# Fitting a nanobody to the loops of an SMI1/KNR4 protein

A surface rich in glycine is awkward to grip, because it offers backbone where a binder might hope for side chains. This site, on an SMI1/KNR4 family protein from Burkholderiales, mixed glycine-rich loops with hydrophobic and aromatic residues. A binder had to cover the greasy parts without stranding the polar groups between them.

Target sequence: MESEHFSGWHLNDGASDQAIAKLKKQLSFSLPTDYLSFLREHDGGEGFLGQNYLMLWKAEELVTFNREYEVSEYAPGLFLFGSDGGGEAYAFDTRSSSMNVVRVPFIGMDLAYATPIANGFSQFLSVLTL

Starting nanobody: EVQLVESGGGLVQPGGSLRLSCAASDYDISDVMLGWYRQAPGKGREFVAAINPDGSPRYADSVKGRFTISRDNSKNTVYLQMNSLRAEDTAVYYCAAVLVDPKEKIYWGQGTQVTVSS

The predicted pose of the binder on its target:
Amino acid sequence: MESEHFSGWHLNDGASDQAIAKLKKQLSFSLPTDYLSFLREHDGGEGFLGQNYLMLWKAEELVTFNREYEVSEYAPGLFLFGSDGGGEAYAFDTRSSSMNVVRVPFIGMDLAYATPIANGFSQFLSVLTL
Amino acid sequence: EVQLVESGGGLVQPGGSLRLSCAASDYDISDVMLGWYRQAPGKGREFVAAINPDGSPRYADSVKGRFTISRDNSKNTVYLQMNSLRAEDTAVYYCAAVLVDPKEKIYWGQGTQVTVSS
Repeated sequence: MESEHFSGWHLNDGASDQAIAKLKKQLSFSLPTDYLSFLREHDGGEGFLGQNYLMLWKAEELVTFNREYEVSEYAPGLFLFGSDGGGEAYAFDTRSSSMNVVRVPFIGMDLAYATPIANGFSQFLSVLTL
Repeated sequence: EVQLVESGGGLVQPGGSLRLSCAASDYDISDVMLGWYRQAPGKGREFVAAINPDGSPRYADSVKGRFTISRDNSKNTVYLQMNSLRAEDTAVYYCAAVLVDPKEKIYWGQGTQVTVSS
């Protein structure tokens, strides 16, 4: 499905059903189905999409990292799922039903600094690949 | 594990200047985003300034034109030049770094007190 994006990547084994269930239980919103499918096939990983470096976090890390970055305080409504490896995070905007993907800085995180990237996880991968 | 040590805080009159330094150890900061936050008594920690690995800076609106962030990778150090200081700049100032490897994590220094008082 999305495996052609990941040529040359370091991809983890898929997240267990238990890990996915635990992640869903910790959230007050639903994660996109295509993103959950990615996590079941590969529990995160890292590599280049075109010239863009992308790190995608493990299912078990997501809630912890969002808590540690205090996302609910600095950028309420965003849910971070990865980074560009250079100080910018990628996040779902959970305020919208389409779960748009934005880029936001880790330092100085604020909704005012969020940059729209794509209308969902699959489009996000396509956009970074170009 | 990275250690961040701030220095250069102190007592200064309104309109005065201070230069804060943050020296990093046990990690080369050349490829990481660095920044400064501050926390006044009874308030949450707020963003002040950030600097990308390429040297591009960002500032909170409240400090634009008065504060300048810079980095010296050869000294593994980030600076905050604070000019035209006001009473509302009084806070503990914290250096911050976001490290990519081995884990995505924000690291904080211990803080340095800046007091702007006549």

All structures and outcomes here were computed predictions, not measurements. Residues are numbered sequentially along each chain, with no antibody numbering scheme.

At the start, the nanobody gathered framework residues and parts of all three binding loops (CDRs) around the target's Ile107, while CDR3 also reached the target's Met55, Trp57 and Tyr69. A script chose the mutations, and each mutant was compared with the reference, the best design up to that point.

## 1. Val100 to Gly

In the binder's CDR3, Val100 rested against the target's Met55 and Gly85. Replacing it with glycine left predicted affinity essentially unchanged, and the reference was kept. Gly100 only grazed those residues, which suggested that the valine's packing contributed little in this design.

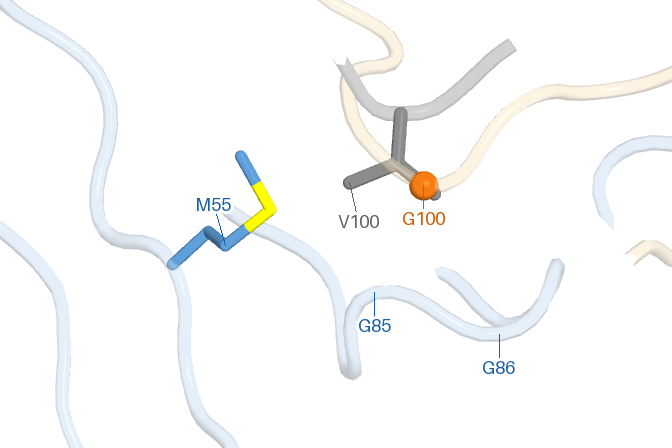
Val100 to Gly near Met55, Gly85 and Gly86, with the old side chain in gray, the new one in orange and target residues in blue. Only one of the repeated predictions is pictured each time, with dashes for its possible hydrogen bonds; the text counts only contacts that most of the models share.

## 2. Gly35 to Ile

The binder's Gly35, in CDR1, made only glancing contact with the target's Ile107. With isoleucine here, predicted affinity decreased sharply. The mutant had no reliable docked structure, so the cause was uncertain, but a branched side chain may have taken space that Ile107 needed.

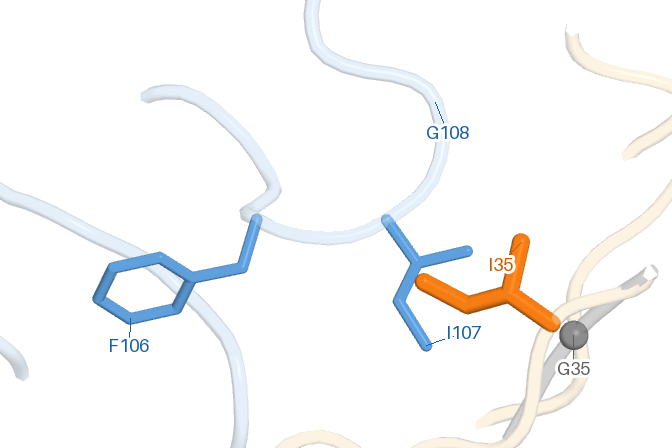
Gly35 to Ile, overlaid on the reference pose beside the target's Phe106, Ile107 and Gly108.

## 3. Arg58 to Ile and Tyr59 to Arg

Both mutations fell in CDR2. Arg58 lay against the target's Pro105 and hydrogen-bonded to the backbone of its Ile107, while Tyr59 just brushed the target's Tyr113. Together they caused a large decrease in predicted affinity, and the binder could not be placed with confidence. Losing the arginine's hydrogen bond was a plausible cause, though this mutant alone could not separate the two changes.

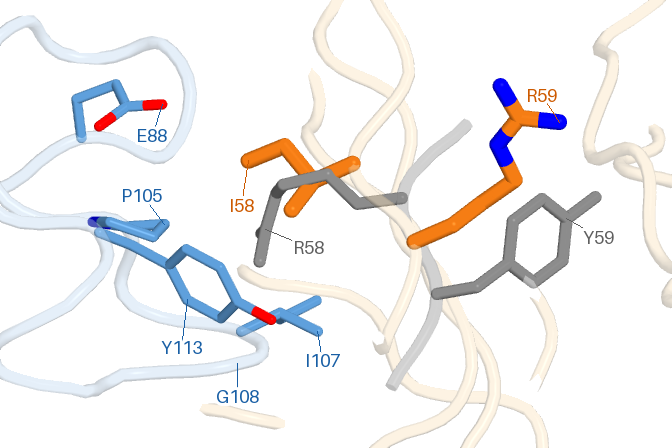
Arg58 to Ile and Tyr59 to Arg, with the target's Pro105, Ile107 and Tyr113.

## 4. Leu34 to Val

Leu34, in CDR1, had little contact with the target's Ile107. Predicted affinity increased when it was shortened to valine, and this mutant became the reference.

Val34 was just as marginal a contact, but the binder's neighbouring Met33 now packed against the target's Glu88. The smaller residue may have let CDR1 settle differently, although the contacts offered no firm explanation.

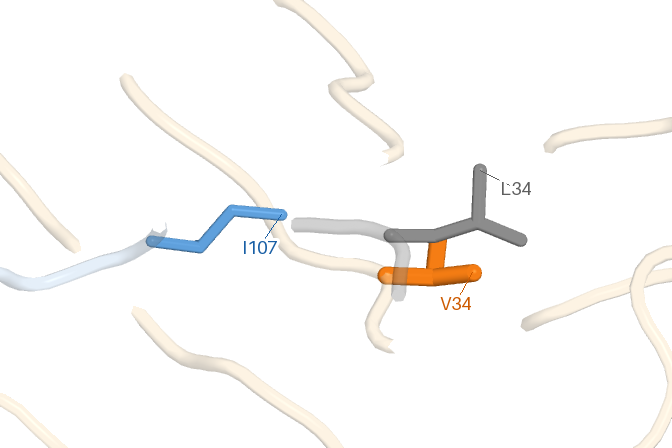
Leu34 to Val near the target's Ile107.

## 5. Arg58 to Tyr

In the new reference, the binder's Arg58 touched the target's Pro105 and Tyr113 and still bonded to the Ile107 backbone. Tyrosine brought a steep decrease in predicted affinity, with no dependable pose. Although it can donate a hydrogen bond, its rigid ring probably could not reproduce the reach and geometry of arginine.

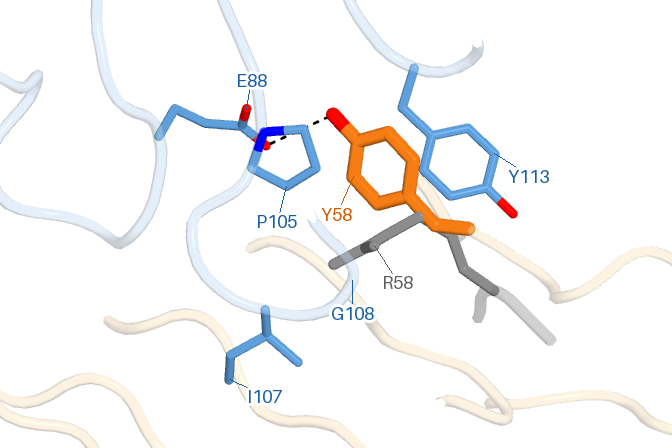
Arg58 to Tyr, with the target's Pro105, Ile107 and Tyr113.

## 6. Val98 to Asp

Val98, in CDR3, sat against the target's Gly87, Phe106 and Ile107. Aspartate decreased predicted affinity, so valine stayed.

Asp98 kept the Phe106 and Ile107 contacts and hydrogen-bonded to the target's Tyr69. The binder's Glu104 gained packing with Trp57 and Phe65 but lost its own backbone bond to Tyr69, and Met33 left Glu88. Holding a short, charged side chain against hydrophobic residues probably cost more than the new bond repaid.

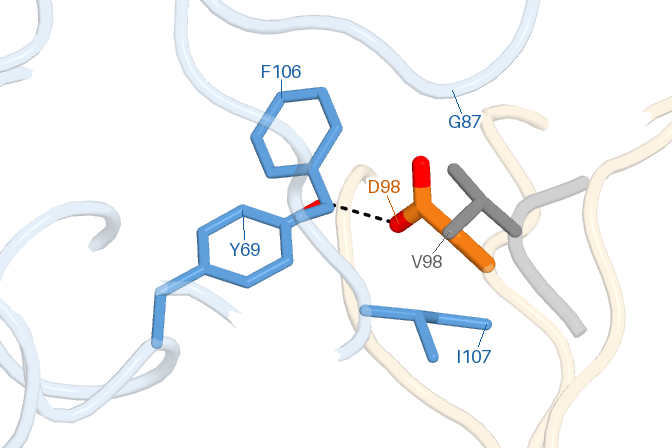
Val98 to Asp among the target's Tyr69, Gly87, Phe106 and Ile107.

## 7. Ile106 to His

The binder's Ile106, in CDR3, nestled against the target's Tyr69 and Phe106. Predicted affinity decreased greatly with histidine, and no convincing complex emerged. A flat, polar ring was probably a poor substitute for a branched hydrocarbon beside these aromatics.

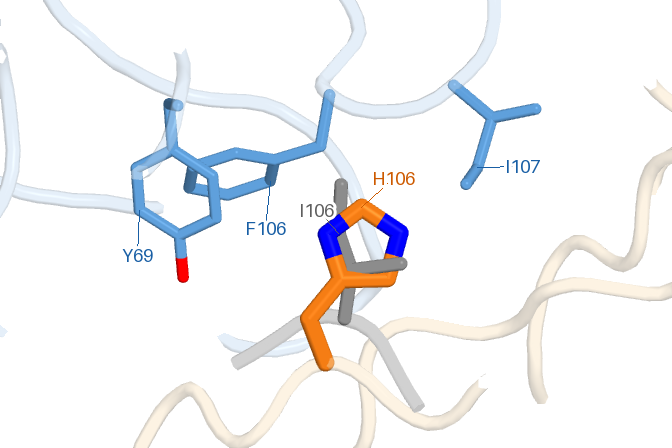
Ile106 to His, facing the target's Tyr69, Phe106 and Ile107.

## 8. Arg58 to Ile

This time the binder's Arg58, with its contacts to the target's Pro105, Tyr113 and Ile107 backbone, became isoleucine while Tyr59 was left alone. Predicted affinity again decreased heavily, and the pose was uncertain. The mutation was therefore damaging by itself, probably because a hydrocarbon side chain cannot hydrogen-bond to the target's backbone.

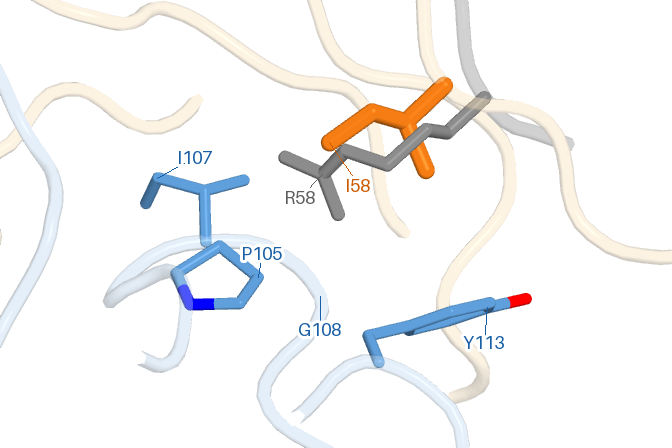
Arg58 to Ile beside the target's Pro105, Ile107 and Tyr113.

## 9. Arg58 to Gly

Glycine removed the side chain that the binder laid across the target's Pro105 and Tyr113 and bonded to Ile107. The decrease in predicted affinity was large, and again no pose could be trusted. With aromatic, aliphatic and minimal replacements all faring alike, crowding was an unlikely common cause. The arginine itself seemed to be needed.

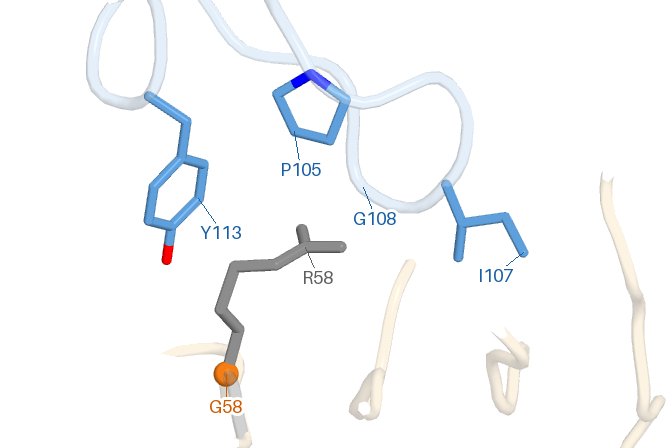
Arg58 to Gly, superimposed on the reference pose with the target's Pro105, Ile107 and Tyr113.

## 10. Glu104 to Ile

Glu104, in CDR3, packed against the target's Met55 and Phe106, hydrogen-bonded to Ser83, and used its backbone to bond to Tyr69. Isoleucine led to a major decrease in predicted affinity.

Ile104 kept the backbone bond and touched Tyr69, Ser83 and Phe106, but the Ser83 hydrogen bond and Met55 contact were gone. Hydrophobic packing apparently could not replace the glutamate's polar tip.

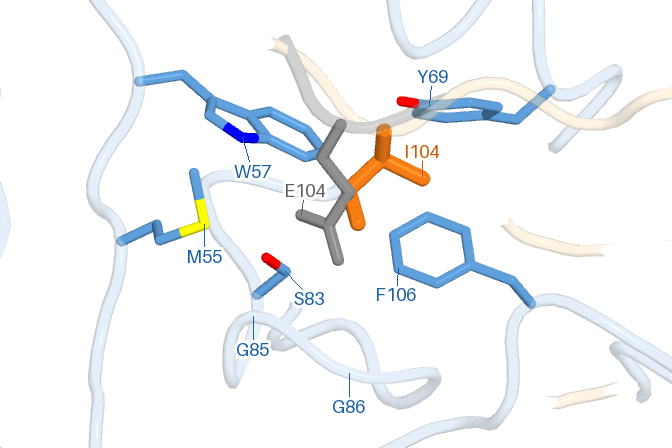
Glu104 to Ile, with the target's Met55, Tyr69, Ser83 and Phe106.

## 11. Ala96 to Tyr

At the base of CDR3, Ala96 scarcely reached the target's Ile107. Enlarging it to tyrosine decreased predicted affinity substantially.

Tyr96 did pack against Ile107, as did the binder's Ala50, and Glu104 picked up the target's Trp57. However, the binder's Tyr37 lost Ile107, and Met33 lost the target's Gly87 and Glu88. The ring seemed to make its contact by displacing others.

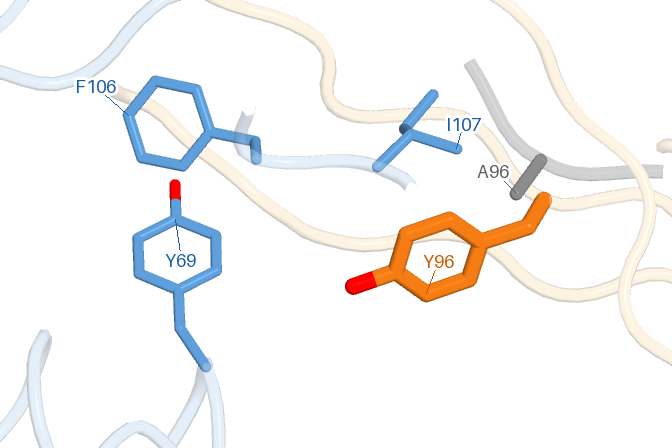
Ala96 to Tyr near the target's Tyr69, Phe106 and Ile107.

## 12. Gly35 to Phe

The binder's Gly35, still only skimming the target's Ile107, was next given an aromatic ring. Predicted affinity decreased drastically, and the docking was unreliable. As with isoleucine, the simplest inference was that the space beside Ile107 had no room for a bulky side chain.

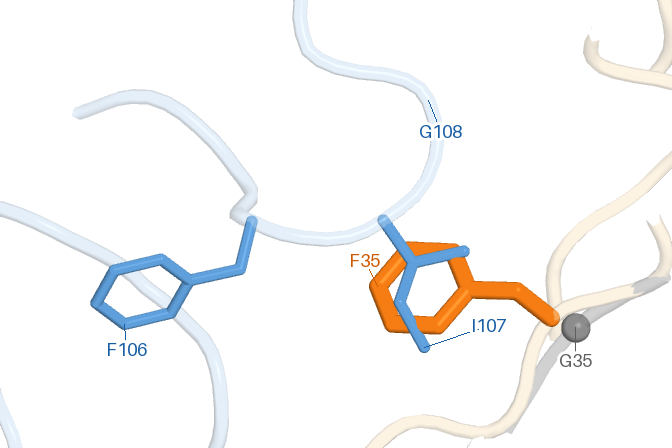
Gly35 to Phe, placed on the reference pose next to the target's Phe106, Ile107 and Gly108.

## 13. Val98 to Lys

The binder's Val98, in contact with the target's Gly87, Phe106 and Ile107, now became lysine. Predicted affinity increased, making this the new reference.

Lys98 preserved that packing and added a hydrogen bond to the backbone of the target's Gly86. Nearby, the binder's Glu104 traded Phe106 for Trp57 and its Ile106 gained Ile107, while Met33 lost Glu88. Unlike aspartate, lysine could probably lay a hydrocarbon stem along the greasy residues and carry its charge beyond them to a backbone carbonyl.

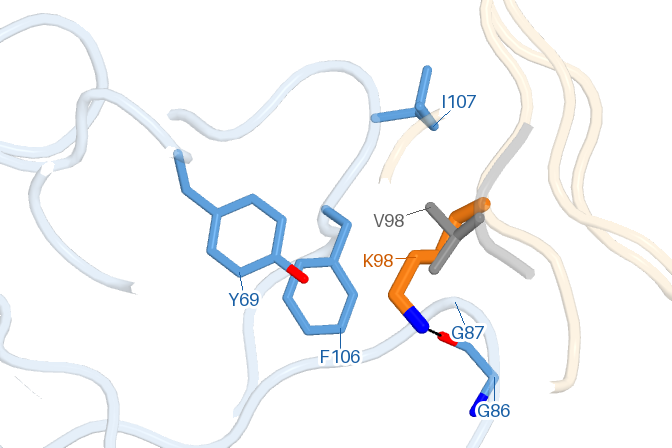
Val98 to Lys, with the target's Gly86, Gly87, Phe106 and Ile107.

## 14. Met33 to Val and Lys105 to Gly

In CDR1, Met33 touched the target's Gly87, Pro105 and Ile107. In CDR3, Lys105 by now had only faint contact with the target's Tyr69. The pair of mutations increased predicted affinity, and both were carried forward.

Val33 kept Gly87 and Ile107, and the Gly105 backbone hydrogen-bonded to Tyr69. That tyrosine also gained packing from the binder's Lys98 and a bond from Glu104, while the target's Met55 switched partners from Glu104 to Val100. Lys98 lost Gly87, and the binder's Tyr59 lost a backbone bond to Tyr113. A closer fit around Tyr69 may explain the gain, but neither mutation was tested alone.

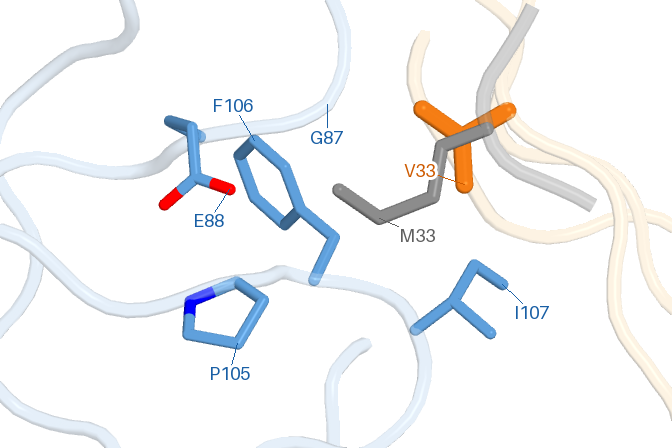
Met33 to Val beside the target's Gly87, Pro105 and Ile107.

## 15. Gly35 to Asp and Gly105 to Pro

Two binder glycines changed: Gly35, at the fringe of the target's Ile107, and Gly105, whose backbone bonded to Tyr69. Predicted affinity showed a large decrease.

The nanobody adopted a different pose, with Asp35 near the like-charged Glu46 of the target and Pro105 against the target's Gly86. Aspartate may have intruded on Ile107, while proline stiffens a loop and lacks a backbone NH. Either could have been responsible.

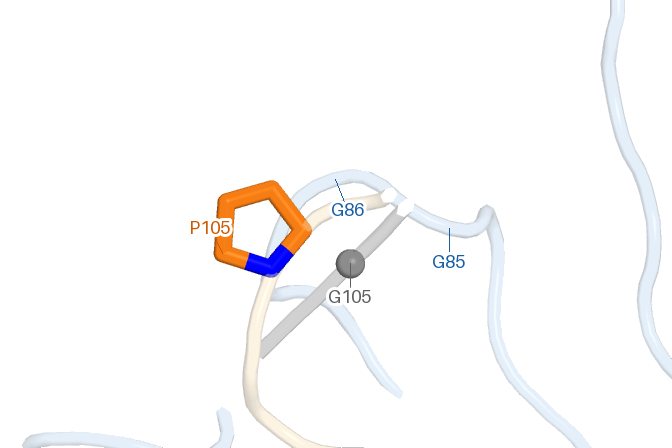
Gly105 to Pro near the target's Gly85 and Gly86, with the reference binder overlaid on the new pose.

## 16. Lys98 to Ile and Glu104 to Asn

The binder's Lys98 lined the target's Tyr69, Phe106 and Ile107 and bonded to Gly86. Its Glu104 lay against Trp57, Phe65 and Tyr69, hydrogen-bonding to the last. Changing both decreased predicted affinity severely.

Ile98 kept the packing without the Gly86 bond, and Asn104 held no lasting contact. The binder's Pro102 gained a backbone bond to Tyr69, but Val100 left Met55. Both replacements probably lacked reach, though their shares of the loss were unknown.

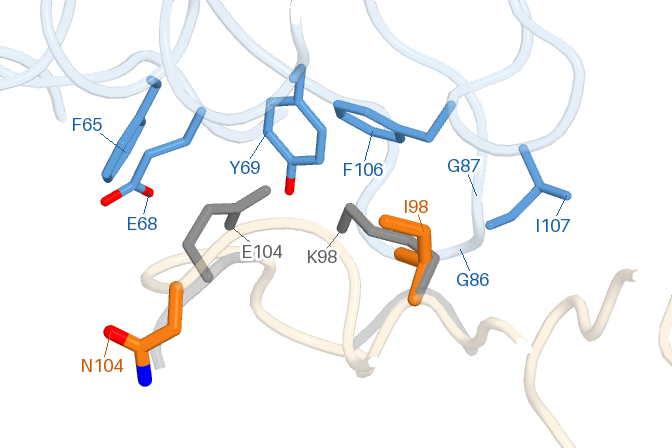
Lys98 to Ile and Glu104 to Asn, with the target's Phe65, Tyr69, Gly86, Phe106 and Ile107.

## 17. Glu104 to Gly

Here the binder's Glu104 alone was stripped of the side chain that met the target's Trp57, Phe65 and Tyr69. A steep decrease in predicted affinity followed.

Gly104 hardly reached Tyr69. The binder's Lys98 also lost its Gly86 bond, and Val100 lost Met55, suggesting that the glutamate helped hold the rest of CDR3 in position.

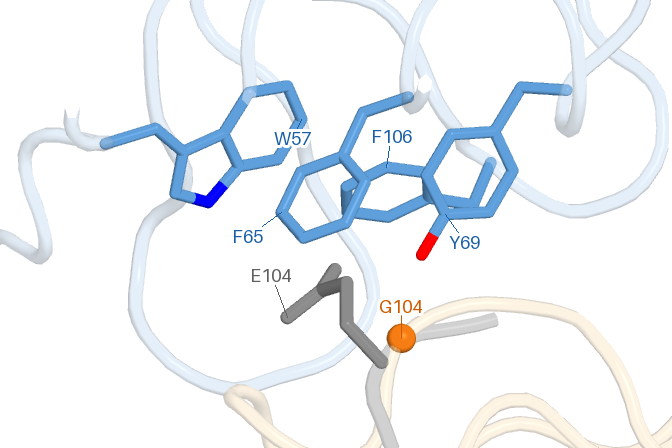
Glu104 to Gly, facing the target's Trp57, Phe65 and Tyr69.

## 18. Lys98 to Asn

The binder's Lys98, which spanned the target's Tyr69, Phe106 and Ile107 and bonded to Gly86, was swapped for a shorter amide. Predicted affinity decreased by a wide margin.

Asn98 retained only Phe106 and Ile107. The binder's Pro102 and Lys103 gained contacts around the target's Phe65, but Val33, Tyr37 and Val100 lost Gly87, Ile107 and Met55, respectively. Polarity without lysine's length and charge was apparently not enough.

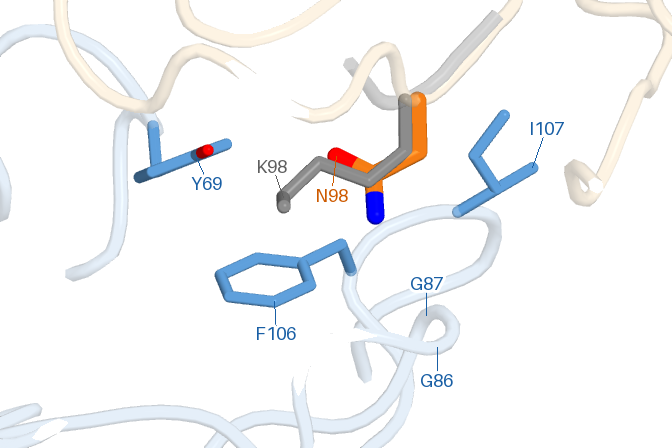
Lys98 to Asn among the target's Tyr69, Gly86, Phe106 and Ile107.

## What this target wants from a binder

The best design was mutant 14, which combined Met33 to Val, Leu34 to Val, Val98 to Lys and Lys105 to Gly. Its predicted affinity was far higher than the starting nanobody's, and its interface was modelled with confidence.

Final nanobody: EVQLVESGGGLVQPGGSLRLSCAASDYDISDVVVGWYRQAPGKGREFVAAINPDGSPRYADSVKGRFTISRDNSKNTVYLQMNSLRAEDTAVYYCAAKLVDPKEGIYWGQGTQVTVSS

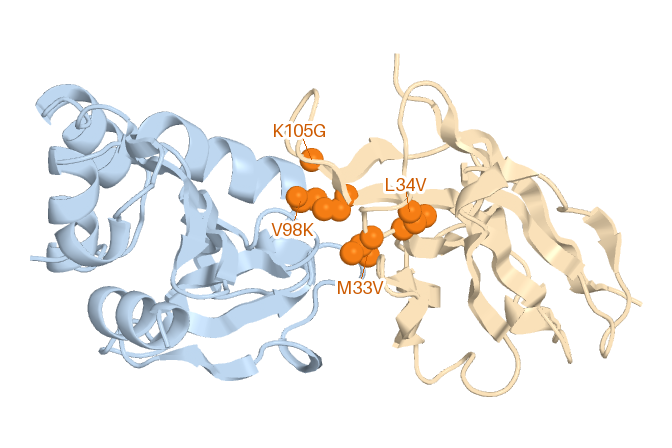
The final complex, with the target in pale blue, the binder in pale orange and the mutated side chains as orange spheres.

The predictions favored a hydrophobic cradle for the target's Ile107, formed by the binder's Val33, Tyr37, Phe47, Ala50 and Ile106, with valine preferred to leucine at neighbouring position 34. Tyr37 also bonded to the backbone of the target's Gly108, and Arg45 formed a salt bridge with its Glu70, although neither binder residue was varied.

Around that cradle, the predictions favored long side chains with charged tips: Arg58 for the target's Ile107 backbone, Lys98 for its Gly86 backbone, and Glu104 for Tyr69 and the adjacent aromatics. The binder's Gly105 added a backbone bond to Tyr69, while position 100 tolerated glycine in the starting design.

The changes to avoid, by these predictions, were added bulk at binder positions 35 and 96, histidine at 106, short polar residues at 98, and shorter or hydrophobic substitutes for Arg58 and Glu104. The modelled target did best with room left for its Ile107 and with binder side chains that could both pack against its surface and reach its polar groups.